Fitting an antibody to the active-site face of thioredoxin

The surface this antibody covers is the active-site face of a thioredoxin from Actinomycetota, a small protein that reduces disulfide bonds. A tryptophan and an arginine flank the first catalytic cysteine, and neighbouring loops add hydrophobic and acidic patches.

The target sequence: MIELDAGTFEAAISDGPLLVDFWAPWCRPCKALEPILAELEATVPVAKLNVDDHPGLAARFDVLSIPTVTLFANGEPVSSLLGIRPKAHFTDWLTEVLPAAQVDADS

The starting antibody Fv: VH: QVQLVQSGAEVKKPGASVKVSCKASGYTFTKLLAHWVRQAPGQGLEWMGEIHPRNGVTNYNEKFNTRVTMTRDTSTSTVYMELSSLRSEDTAVYYCVLLYTDESDDLDDYWGQGTTVTVSS VL: DIQLTQSPSFLSASVGDRVTITCSASTSIYAIEWYQQKPGKAPKLLIYTTSYLMSGVPSRFSGSGSGTEFTLTISSLQPEDFATYYCHQLQLYTSTFGQGTKLEIK

A model of the two together, with the target as the first chain:
């Protein structure tokens, strides 16, 4: 799972669909979510952004609680899930939102 | 092996200020979040605010926002909480709390021993 | 600001009892923590992320809940469990404790 920073963020979200995990080192639920997101990498690329290091990016996308997982496509946020959740919830969510994100990428 | 040592008890008069220190050892100071929590005699826990030791960014409970200042010194691995314009209701035990998760998924919640501040005329 | 209200504020029970403490949030929140505090001691974290037990915490403790309602359950109360219990939430930029639940011997 790639860690993003202010210099790599825009390029990473400008390509095809990307999940971004907004997290912090002191966040216990964030650590518990990591193995679930690692499994999701088989379905869609996943990256992480440390909100302690990049509070401006967190604010830009209205991240007020962590973990927050946001699906990006073509430089724009498509949808977000908040909090630790079972893998099935993420796969169900992606089933609903990923087709729209992939259609835009194909254009 | 993480140790938190707070400064000693203080007796203050109303209107004075107090500055409590919390020295941390045995971990990477810049990868944590520090909180200050107080407890008046016979009362519950009250969150006062937080400081991120890496960059010094603070967020205060609105109740204390005009009277509290939190700072850190990364060279000594120490965080500070200063409370000004003391009142009798500020009599409490003041705890520093360090939140840390490392790469091994060890989840730790470290509380200092507490610093008793007594405000009396 | 998020407020946490515990119920009950005071609970009298006997060794062996099953006890449940409720924590209600003023708005939907994502997870809570539970602390135990004995007189003269700093609080001890028991449960994080709503339901995960800290290492060394007996399995008689459990947590559950979501949204605005969370519970701490002790399945068979032991003498060392008489203490004050606090729920706690931590979000970016803010943290809140419940008012506490004092658990005493009946």
């Amino acid at each position: 799972m790639i860690e993003l920073d202010a210099g790599t963020f825009e390029a990473a979200i400008s390509d095809g669909p990307l999940l971004v995990d907004f997290w912090a080192p002191w966040c216990r639920p964030c650590k518990a979510l990591e193995p679930i997101l690692a499994e999701l990498e088989a379905t869609v690329p996943v990256a992480k952004l440390n909100v302690d290091d990049h509070p401006g990016l967190a604010a830009r996308f209205d991240v007020l609680s962590i973990p927050t997982v946001t699906l990006f496509a073509n430089g724009e946020p498509v949808s977000s899930l908040l909090g630790i959740r079972p893998k099935a919830h993420f796969t169900d969510w992606l089933t609903e939102v990923l087709p729209a994100a992939q259609v835009d990428a194909d254009s | 092996q993480v140790q938190l040592v707070q400064s000693g008890a203080e007796v203050k008069k109303p209107g004075a200020s107090v500055k409590v220190s919390c020295k941390a050892s045995g971990y990477t100071f810049t990868k944590l979040l520090a909180h200050w929590v107080r407890q008046a005699p016979g009362q519950g826990l009250e969150w006062m605010g937080e400081i991120h030791p890496r960059n010094g960014v603070t967020n205060y409970n609105e109740k204390f926002n005009t009277r509290v200042t939190m700072t850190r010194d990364t060279s000594t691995s120490t965080v500070y909480m200063e409370l000004s314009s003391l009142r009798s209701e500020d009599t409490a035990v003041y705890y520093c709390v360090l939140l840390y998760t490392d790469e091994s998924d060890d989840l730790d919640d470290y509380w200092g021993q507490g610093t008793t501040v007594t405000v009396s005329s | 600001d998020i407020q946490l209200t515990q119920s009950p504020s005071f609970l009298s029970a006997s060794v062996g009892d099953r006890v449940t403490i409720t924590c209600s949030a003023s708005t939907s929140i994502y997870a809570i923590e539970w602390y135990q505090q004995k007189p003269g001691k700093a609080p001890k974290l028991l449960i994080y992320t709503t339901s995960y037990l800290m290492s060394g915490v007996p399995s008689r403790f459990s947590g559950s809940g979501s949204g605005t309602e969370f519970t701490l359950t002790i399945s068979s109360l032991q003498p060392e469990d008489f203490a004050t219990y606090y729920c706690h939430q931590l979000q970016l930029y803010t943290s809140t404790f419940g008012q506490g639940t004092k658990l005493e011997i009946k």

Numbering runs sequentially along each chain. Antibody residues are marked heavy-chain or light-chain, and unmarked ones belong to thioredoxin. At the start, antibody side chains gather around W26 and R28, with outlying contacts at D52, D53, G83 and I84. Every structure and every effect on binding described here is computed, not measured.

1. What happens with heavy-chain N55->Y and Y100->I together? The design is predicted to bind better, and both swaps are kept. In CDR-H2, the tyrosine grazes D53 where the asparagine grazed D52. In CDR-H3, the isoleucine brushes P25 and W26, which the old tyrosine never steadily reached. Heavy-chain L99 and T101 now rest on W26, though T101 loses its hydrogen bond to the P25 backbone. Better enclosure of the tryptophan may explain the gain, but neither swap can be credited alone.

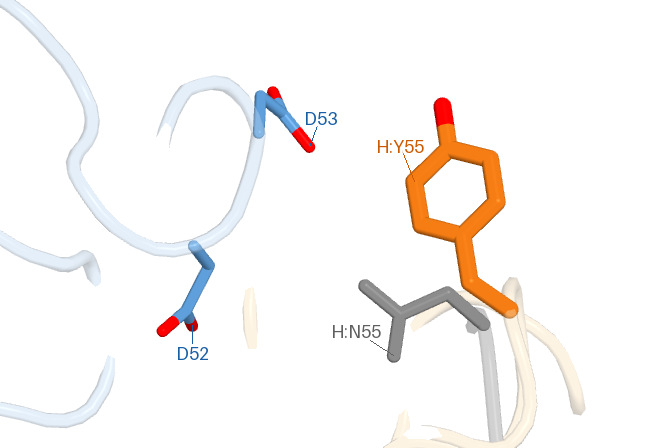
Heavy-chain N55->Y beside D52 and D53, with the old side chain gray, the new one orange and target residues blue, as in all the close-ups. Dashes in these pictures mark polar contacts in a single prediction; only those that persist from model to model count as bonds in the text.

2. How does heavy-chain E103->F fare in CDR-H3? The modelled interaction gets far weaker, with no reliable placement of the antibody. The glutamate sits near the like-charged E3, but it also lies against W23 and forms a salt bridge with K48. Phenylalanine removes the repulsion and the bridge together while adding bulk, which seems a poor trade.

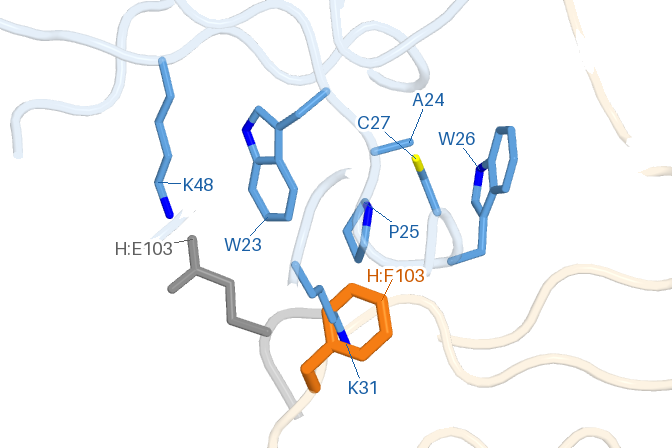
Heavy-chain E103->F overlaid on the earlier pose, near W23, K31 and K48.

3. What about light-chain A31->M and E33->W, both in CDR-L1? Predicted binding is much worse, and the complex has no dependable arrangement. The alanine rested on P29, and the glutamate formed a salt bridge with R28. Losing that charge partner and crowding the site with larger side chains are both plausible causes.

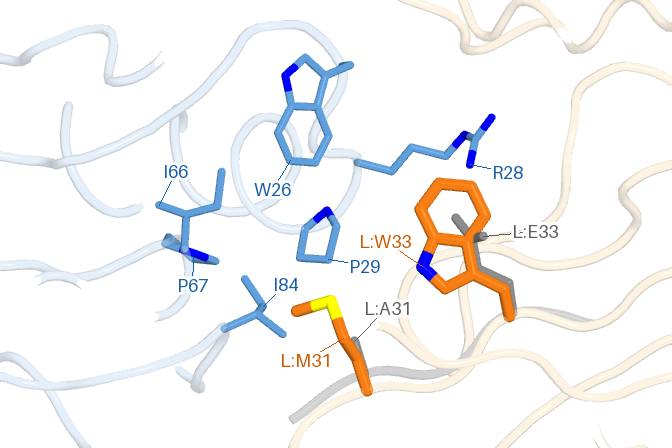
Light-chain A31->M and E33->W overlaid on the earlier pose, near W26, R28, P29 and I84.

4. And light-chain A31->D by itself? This design is predicted to bind better and becomes the best design so far. The aspartate keeps the contact with P29 and also reaches I84. Both are nonpolar and no salt bridge appears, so a modest gain in reach is a likelier explanation than charge pairing.

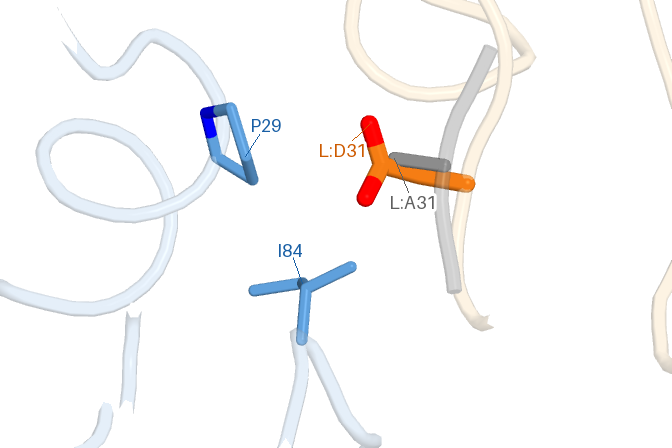
Light-chain A31->D with P29 and I84.

5. Where does heavy-chain I100->W lead? To a weaker modelled interaction. Isoleucine lightly touched P25 and W26, whereas tryptophan, like the original tyrosine, finds no lasting contact. Heavy-chain H52 gains a hydrogen bond to D52, but heavy-chain E103 leaves W23 and light-chain L92 leaves V51. A large ring here may unsettle CDR-H3.

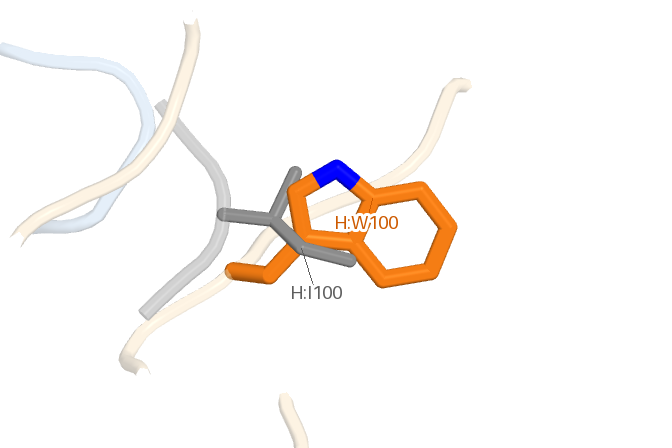
Heavy-chain I100->W, with no target residue near enough to be drawn.

6. What comes of pairing light-chain D31->F with Y52->L? The pair is predicted to bind far worse. Phenylalanine touches P29 and I84 just as aspartate did, while in CDR-L2 the leucine only skims A32, on which the tyrosine lay. That thinner contact may matter, but it hardly explains so large a drop.

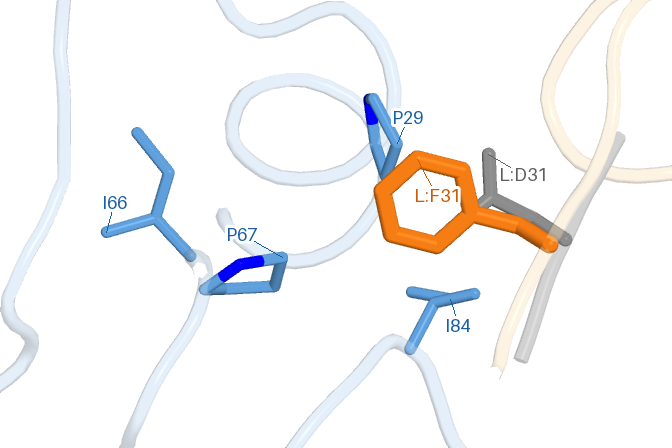
Light-chain D31->F among P29, I66, P67 and I84.

7. How does CDR-H3 respond to heavy-chain L99->Q? The modelled interaction weakens. Leucine lay against W26, whereas glutamine hydrogen-bonds to that residue's backbone and leans on R28. Heavy-chain E103 also slips off W23. In this setting, the new bond apparently does not repay the lost packing.

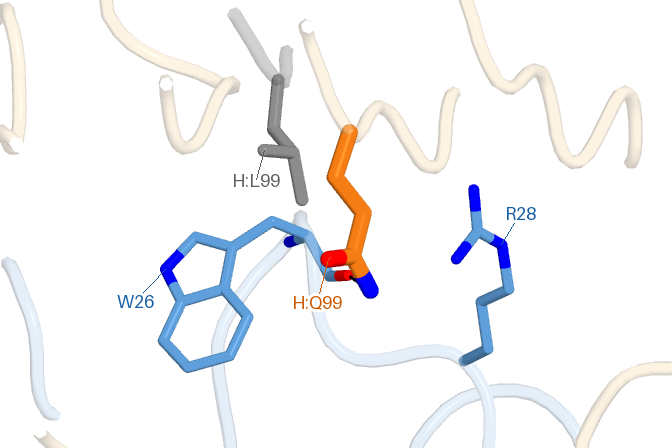
Heavy-chain L99->Q with W26 and R28.

8. What if heavy-chain S104->D and L107->Q join light-chain Y30->F and D31->I? Predicted binding falls sharply. In CDR-H3, the serine's backbone hydrogen bond to K31 goes, as does the leucine's to R28, along with its packing on R28 and K31. In CDR-L1, phenylalanine adds R85, but isoleucine gives up I84. New backbone bonds elsewhere do not rescue the design. The loosened hold on R28 and K31 is a reasonable suspect, though no swap is isolated.

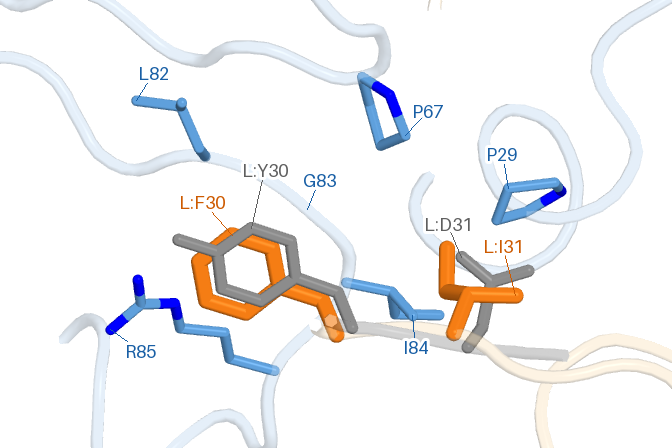
Light-chain Y30->F and D31->I near P29, L82, G83, I84 and R85.

9. Does light-chain L90->V make a difference? Predicted binding stays about the same, and the leucine is retained. This CDR-L3 position lies against W26, which the shorter valine only grazes. Close packing from this particular residue therefore seems dispensable here.

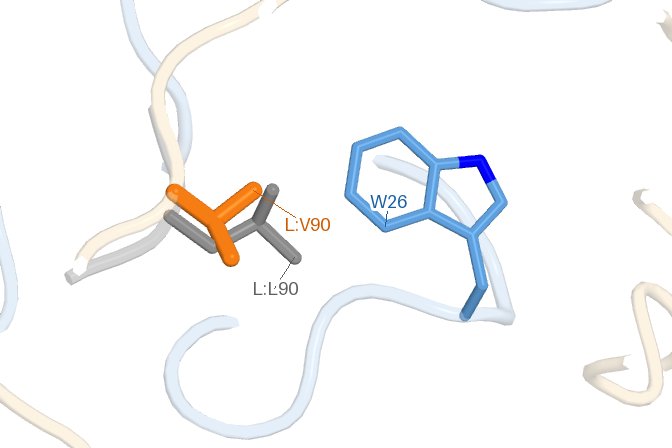
Light-chain L90->V next to W26.

10. What follows from heavy-chain I100->R with light-chain Y30->F, D31->A and L90->N? The design is predicted to bind much worse, and its position on the target becomes uncertain. The old residues touched P25 and W26, L82 and G83, P29 and I84, and W26, respectively. The combination undoes step 4 and puts charge and polarity beside the tryptophan, but the cause cannot be singled out.

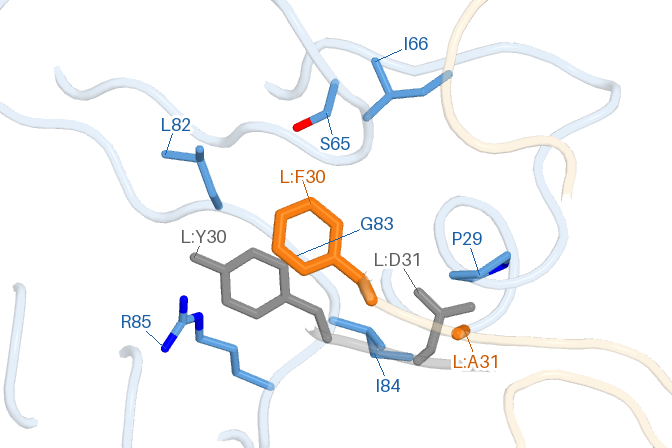
Light-chain Y30->F and D31->A near P29, L82, G83 and I84.

11. How do heavy-chain R54->K, E103->D and S104->T work with light-chain Y48->R? The modelled interaction is far weaker, with no trustworthy docking. The heavy-chain residues had provided a salt bridge to D53, packing on W23 and a backbone hydrogen bond to K31, and their replacements are conservative. The light-chain swap is more drastic, putting a positive charge where a framework tyrosine lay against R28. Repulsion is a plausible but unproven cause.

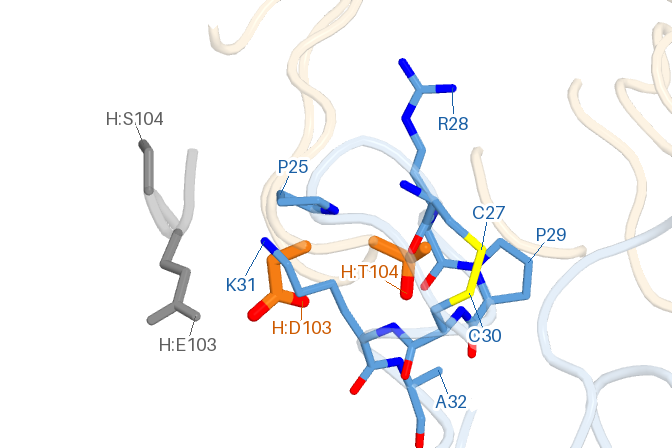
Heavy-chain E103->D and S104->T overlaid on the earlier pose, near P25, R28 and K31.

12. What about heavy-chain A34->S, R54->K and L99->Q alongside light-chain L90->Q? The set is predicted to bind better, and all four swaps carry forward. Both glutamines lie against W26, as the leucines did, and heavy-chain D102 gains a backbone hydrogen bond to K31. Heavy-chain position 34 stays out of steady contact, and the lysine gives up the arginine's salt bridge to D53. Since heavy-chain L99->Q was unfavorable alone in step 7, its effect either depends on its companions or is outweighed by them.

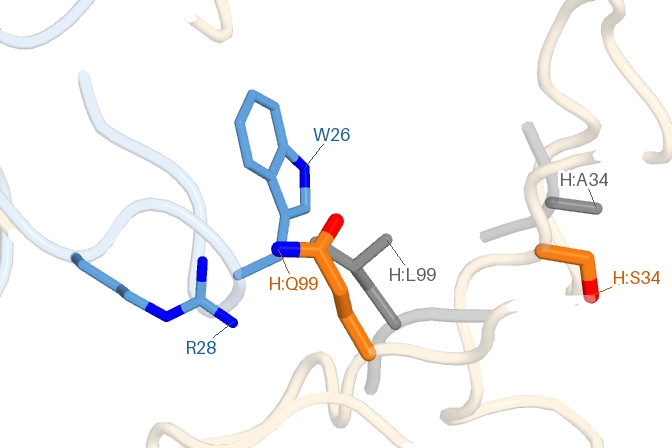
Heavy-chain L99->Q and A34->S, with W26 and R28.

13. What does heavy-chain D109->E do in CDR-H3? It makes the modelled interaction much weaker. Aspartate forms a salt bridge with R28, while glutamate, with the same charge and one more methylene, hardly reaches the arginine. Heavy-chain T101 also loses W26, and heavy-chain D102 its bond to K31. The bridge seems to need precise geometry and may help position the whole loop.

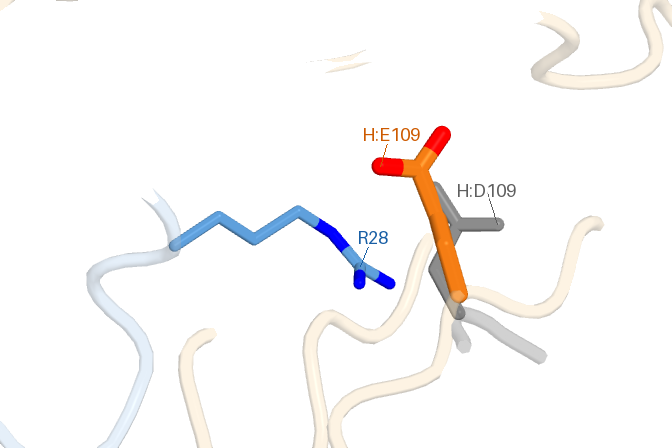
Heavy-chain D109->E beside R28.

14. How do light-chain T49->V and Q90->S play out? Predicted binding gets worse. In CDR-L2, valine adds R28 and A32 to the threonine's contacts with P29 and I84, and heavy-chain Y55 gains a hold on D52. However, the serine loses W26, light-chain L92 loses W26 and V51, and heavy-chain D102 loses its bond to K31. Uncovering the tryptophan may outweigh the additions.

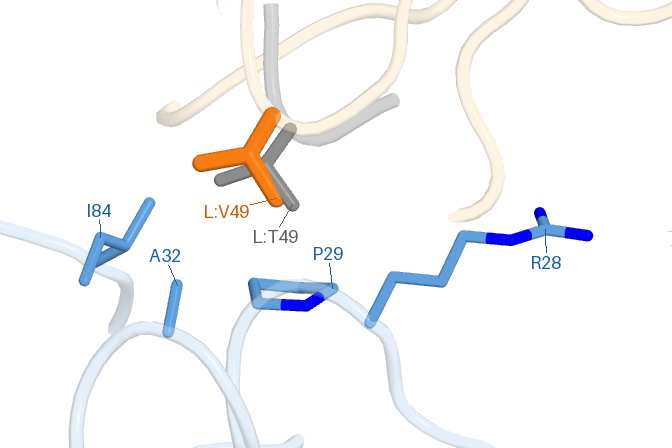
Light-chain T49->V among R28, P29, A32 and I84.

15. And light-chain T49->W with Q91->W? This design is predicted to bind far worse and has no convincing placement. The threonine fitted against P29 and I84, and the CDR-L3 glutamine skimmed W26 and S65. There may simply be too little room for a tryptophan at one or both sites.

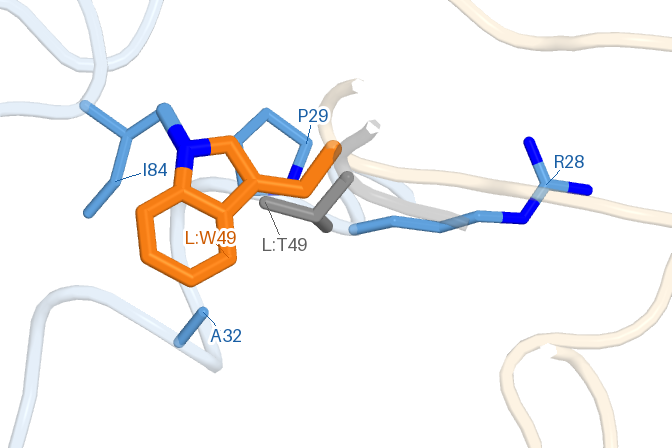
Light-chain T49->W near R28, P29, A32 and I84.

16. What is the effect of heavy-chain Y55->Q? The modelled interaction is essentially unchanged, so the tyrosine stays. Its ring lay on D53, while glutamine just brushes D52. Heavy-chain L107 picks up K31, and light-chain L92 lets go of V51. This edge position looks tolerant, hinting that the gain in step 1 owes more to heavy-chain Y100->I.

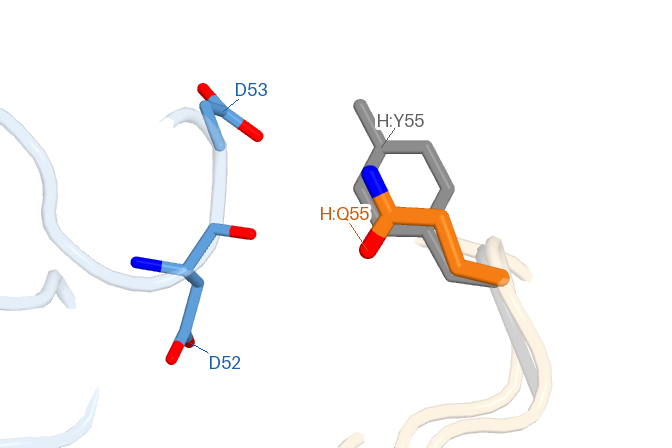
Heavy-chain Y55->Q with D52 and D53.

17. What happens when heavy-chain I100->M meets light-chain Y30->V? The pair is predicted to bind worse. Methionine still grazes W26 but not P25, which heavy-chain T101 takes up. Valine touches L82 and G83 as the tyrosine did. A smaller side chain might cover them less well, but the contacts offer no clear explanation.

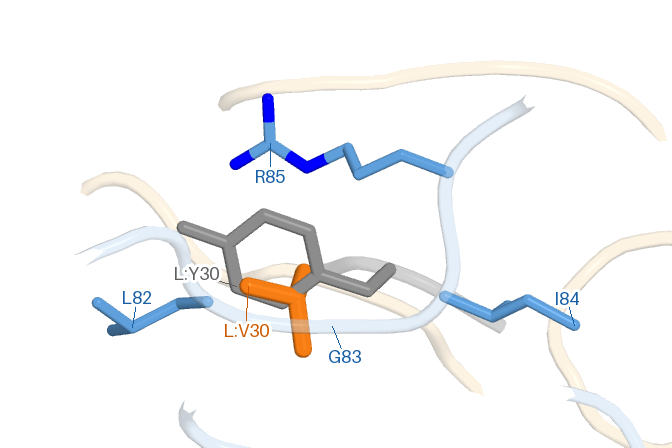
Light-chain Y30->V near L82, G83, I84 and R85.

18. How does light-chain L92->N fare in CDR-L3? The modelled interaction gets weaker. Leucine nestles among W26, V51, L64 and I66, whereas asparagine only skims L64 and S65. Although similar in size, the polar amide is probably a poor match for this hydrophobic patch.

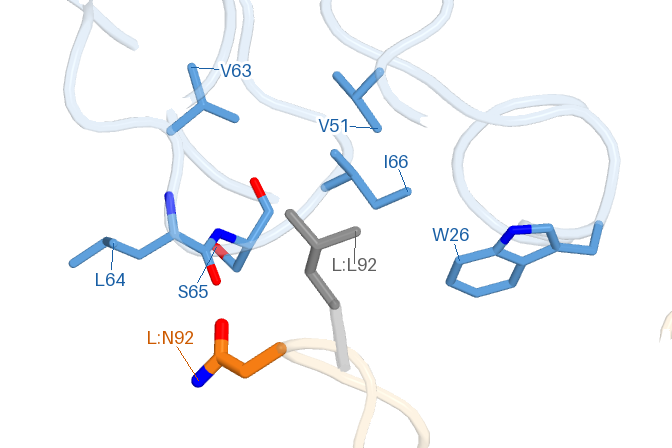
Light-chain L92->N near W26, V51, L64, S65 and I66.

The best design overall comes from step 12. It carries heavy-chain A34->S, R54->K, N55->Y, L99->Q and Y100->I, plus light-chain A31->D and L90->Q. It is predicted to bind far better than the starting antibody, with a confidently modelled interface.

Its sequence: VH: QVQLVQSGAEVKKPGASVKVSCKASGYTFTKLLSHWVRQAPGQGLEWMGEIHPKYGVTNYNEKFNTRVTMTRDTSTSTVYMELSSLRSEDTAVYYCVLQITDESDDLDDYWGQGTTVTVSS VL: DIQLTQSPSFLSASVGDRVTITCSASTSIYDIEWYQQKPGKAPKLLIYTTSYLMSGVPSRFSGSGSGTEFTLTISSLQPEDFATYYCHQQQLYTSTFGQGTKLEIK

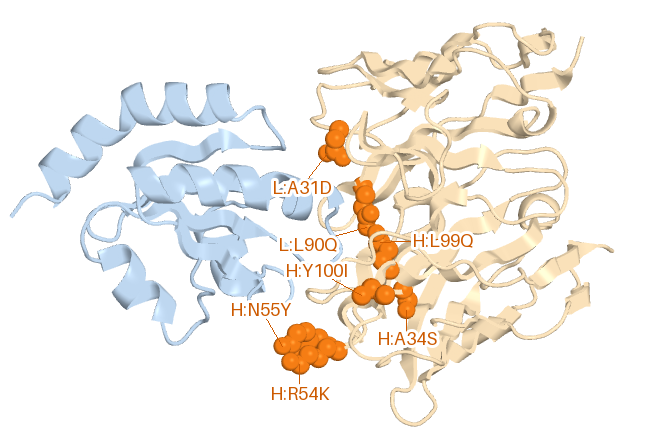
The whole final complex, with thioredoxin pale blue, the antibody pale orange and side chains that differ from the start as orange spheres.

So what does this target want? The predictions favor an interface built around R28 and W26. R28 takes acidic partners, heavy-chain D109 and light-chain E33, with the short aspartate clearly preferred at the former. Heavy-chain L107 and light-chain L45 and Y48 pack around it. W26 is enclosed by heavy-chain L33, Q99 and T101 and light-chain Q90 and L92. Glutamine can serve in that lining in the right combination, but light-chain position 92 favors a hydrophobic side chain that also reaches V51, L64 and I66.

Around this core, the models favor a CDR-H3 that keeps its backbone hydrogen bonds to R28 and K31, with glutamate at heavy-chain 103 facing K48 and isoleucine at heavy-chain 100. Beside P29 and I84, compact light-chain D31 and T49 do best among the designs tried. Heavy-chain position 55 is more forgiving, and the salt bridge to D53 is not required.

The predictions argue against lengthening heavy-chain D109, making light-chain L92 polar, or placing large rings at heavy-chain 100 or 103. On the less direct evidence of combined swaps, they also discourage bulky residues beside P29, positive charge next to R28, and anything that leaves W26 uncovered.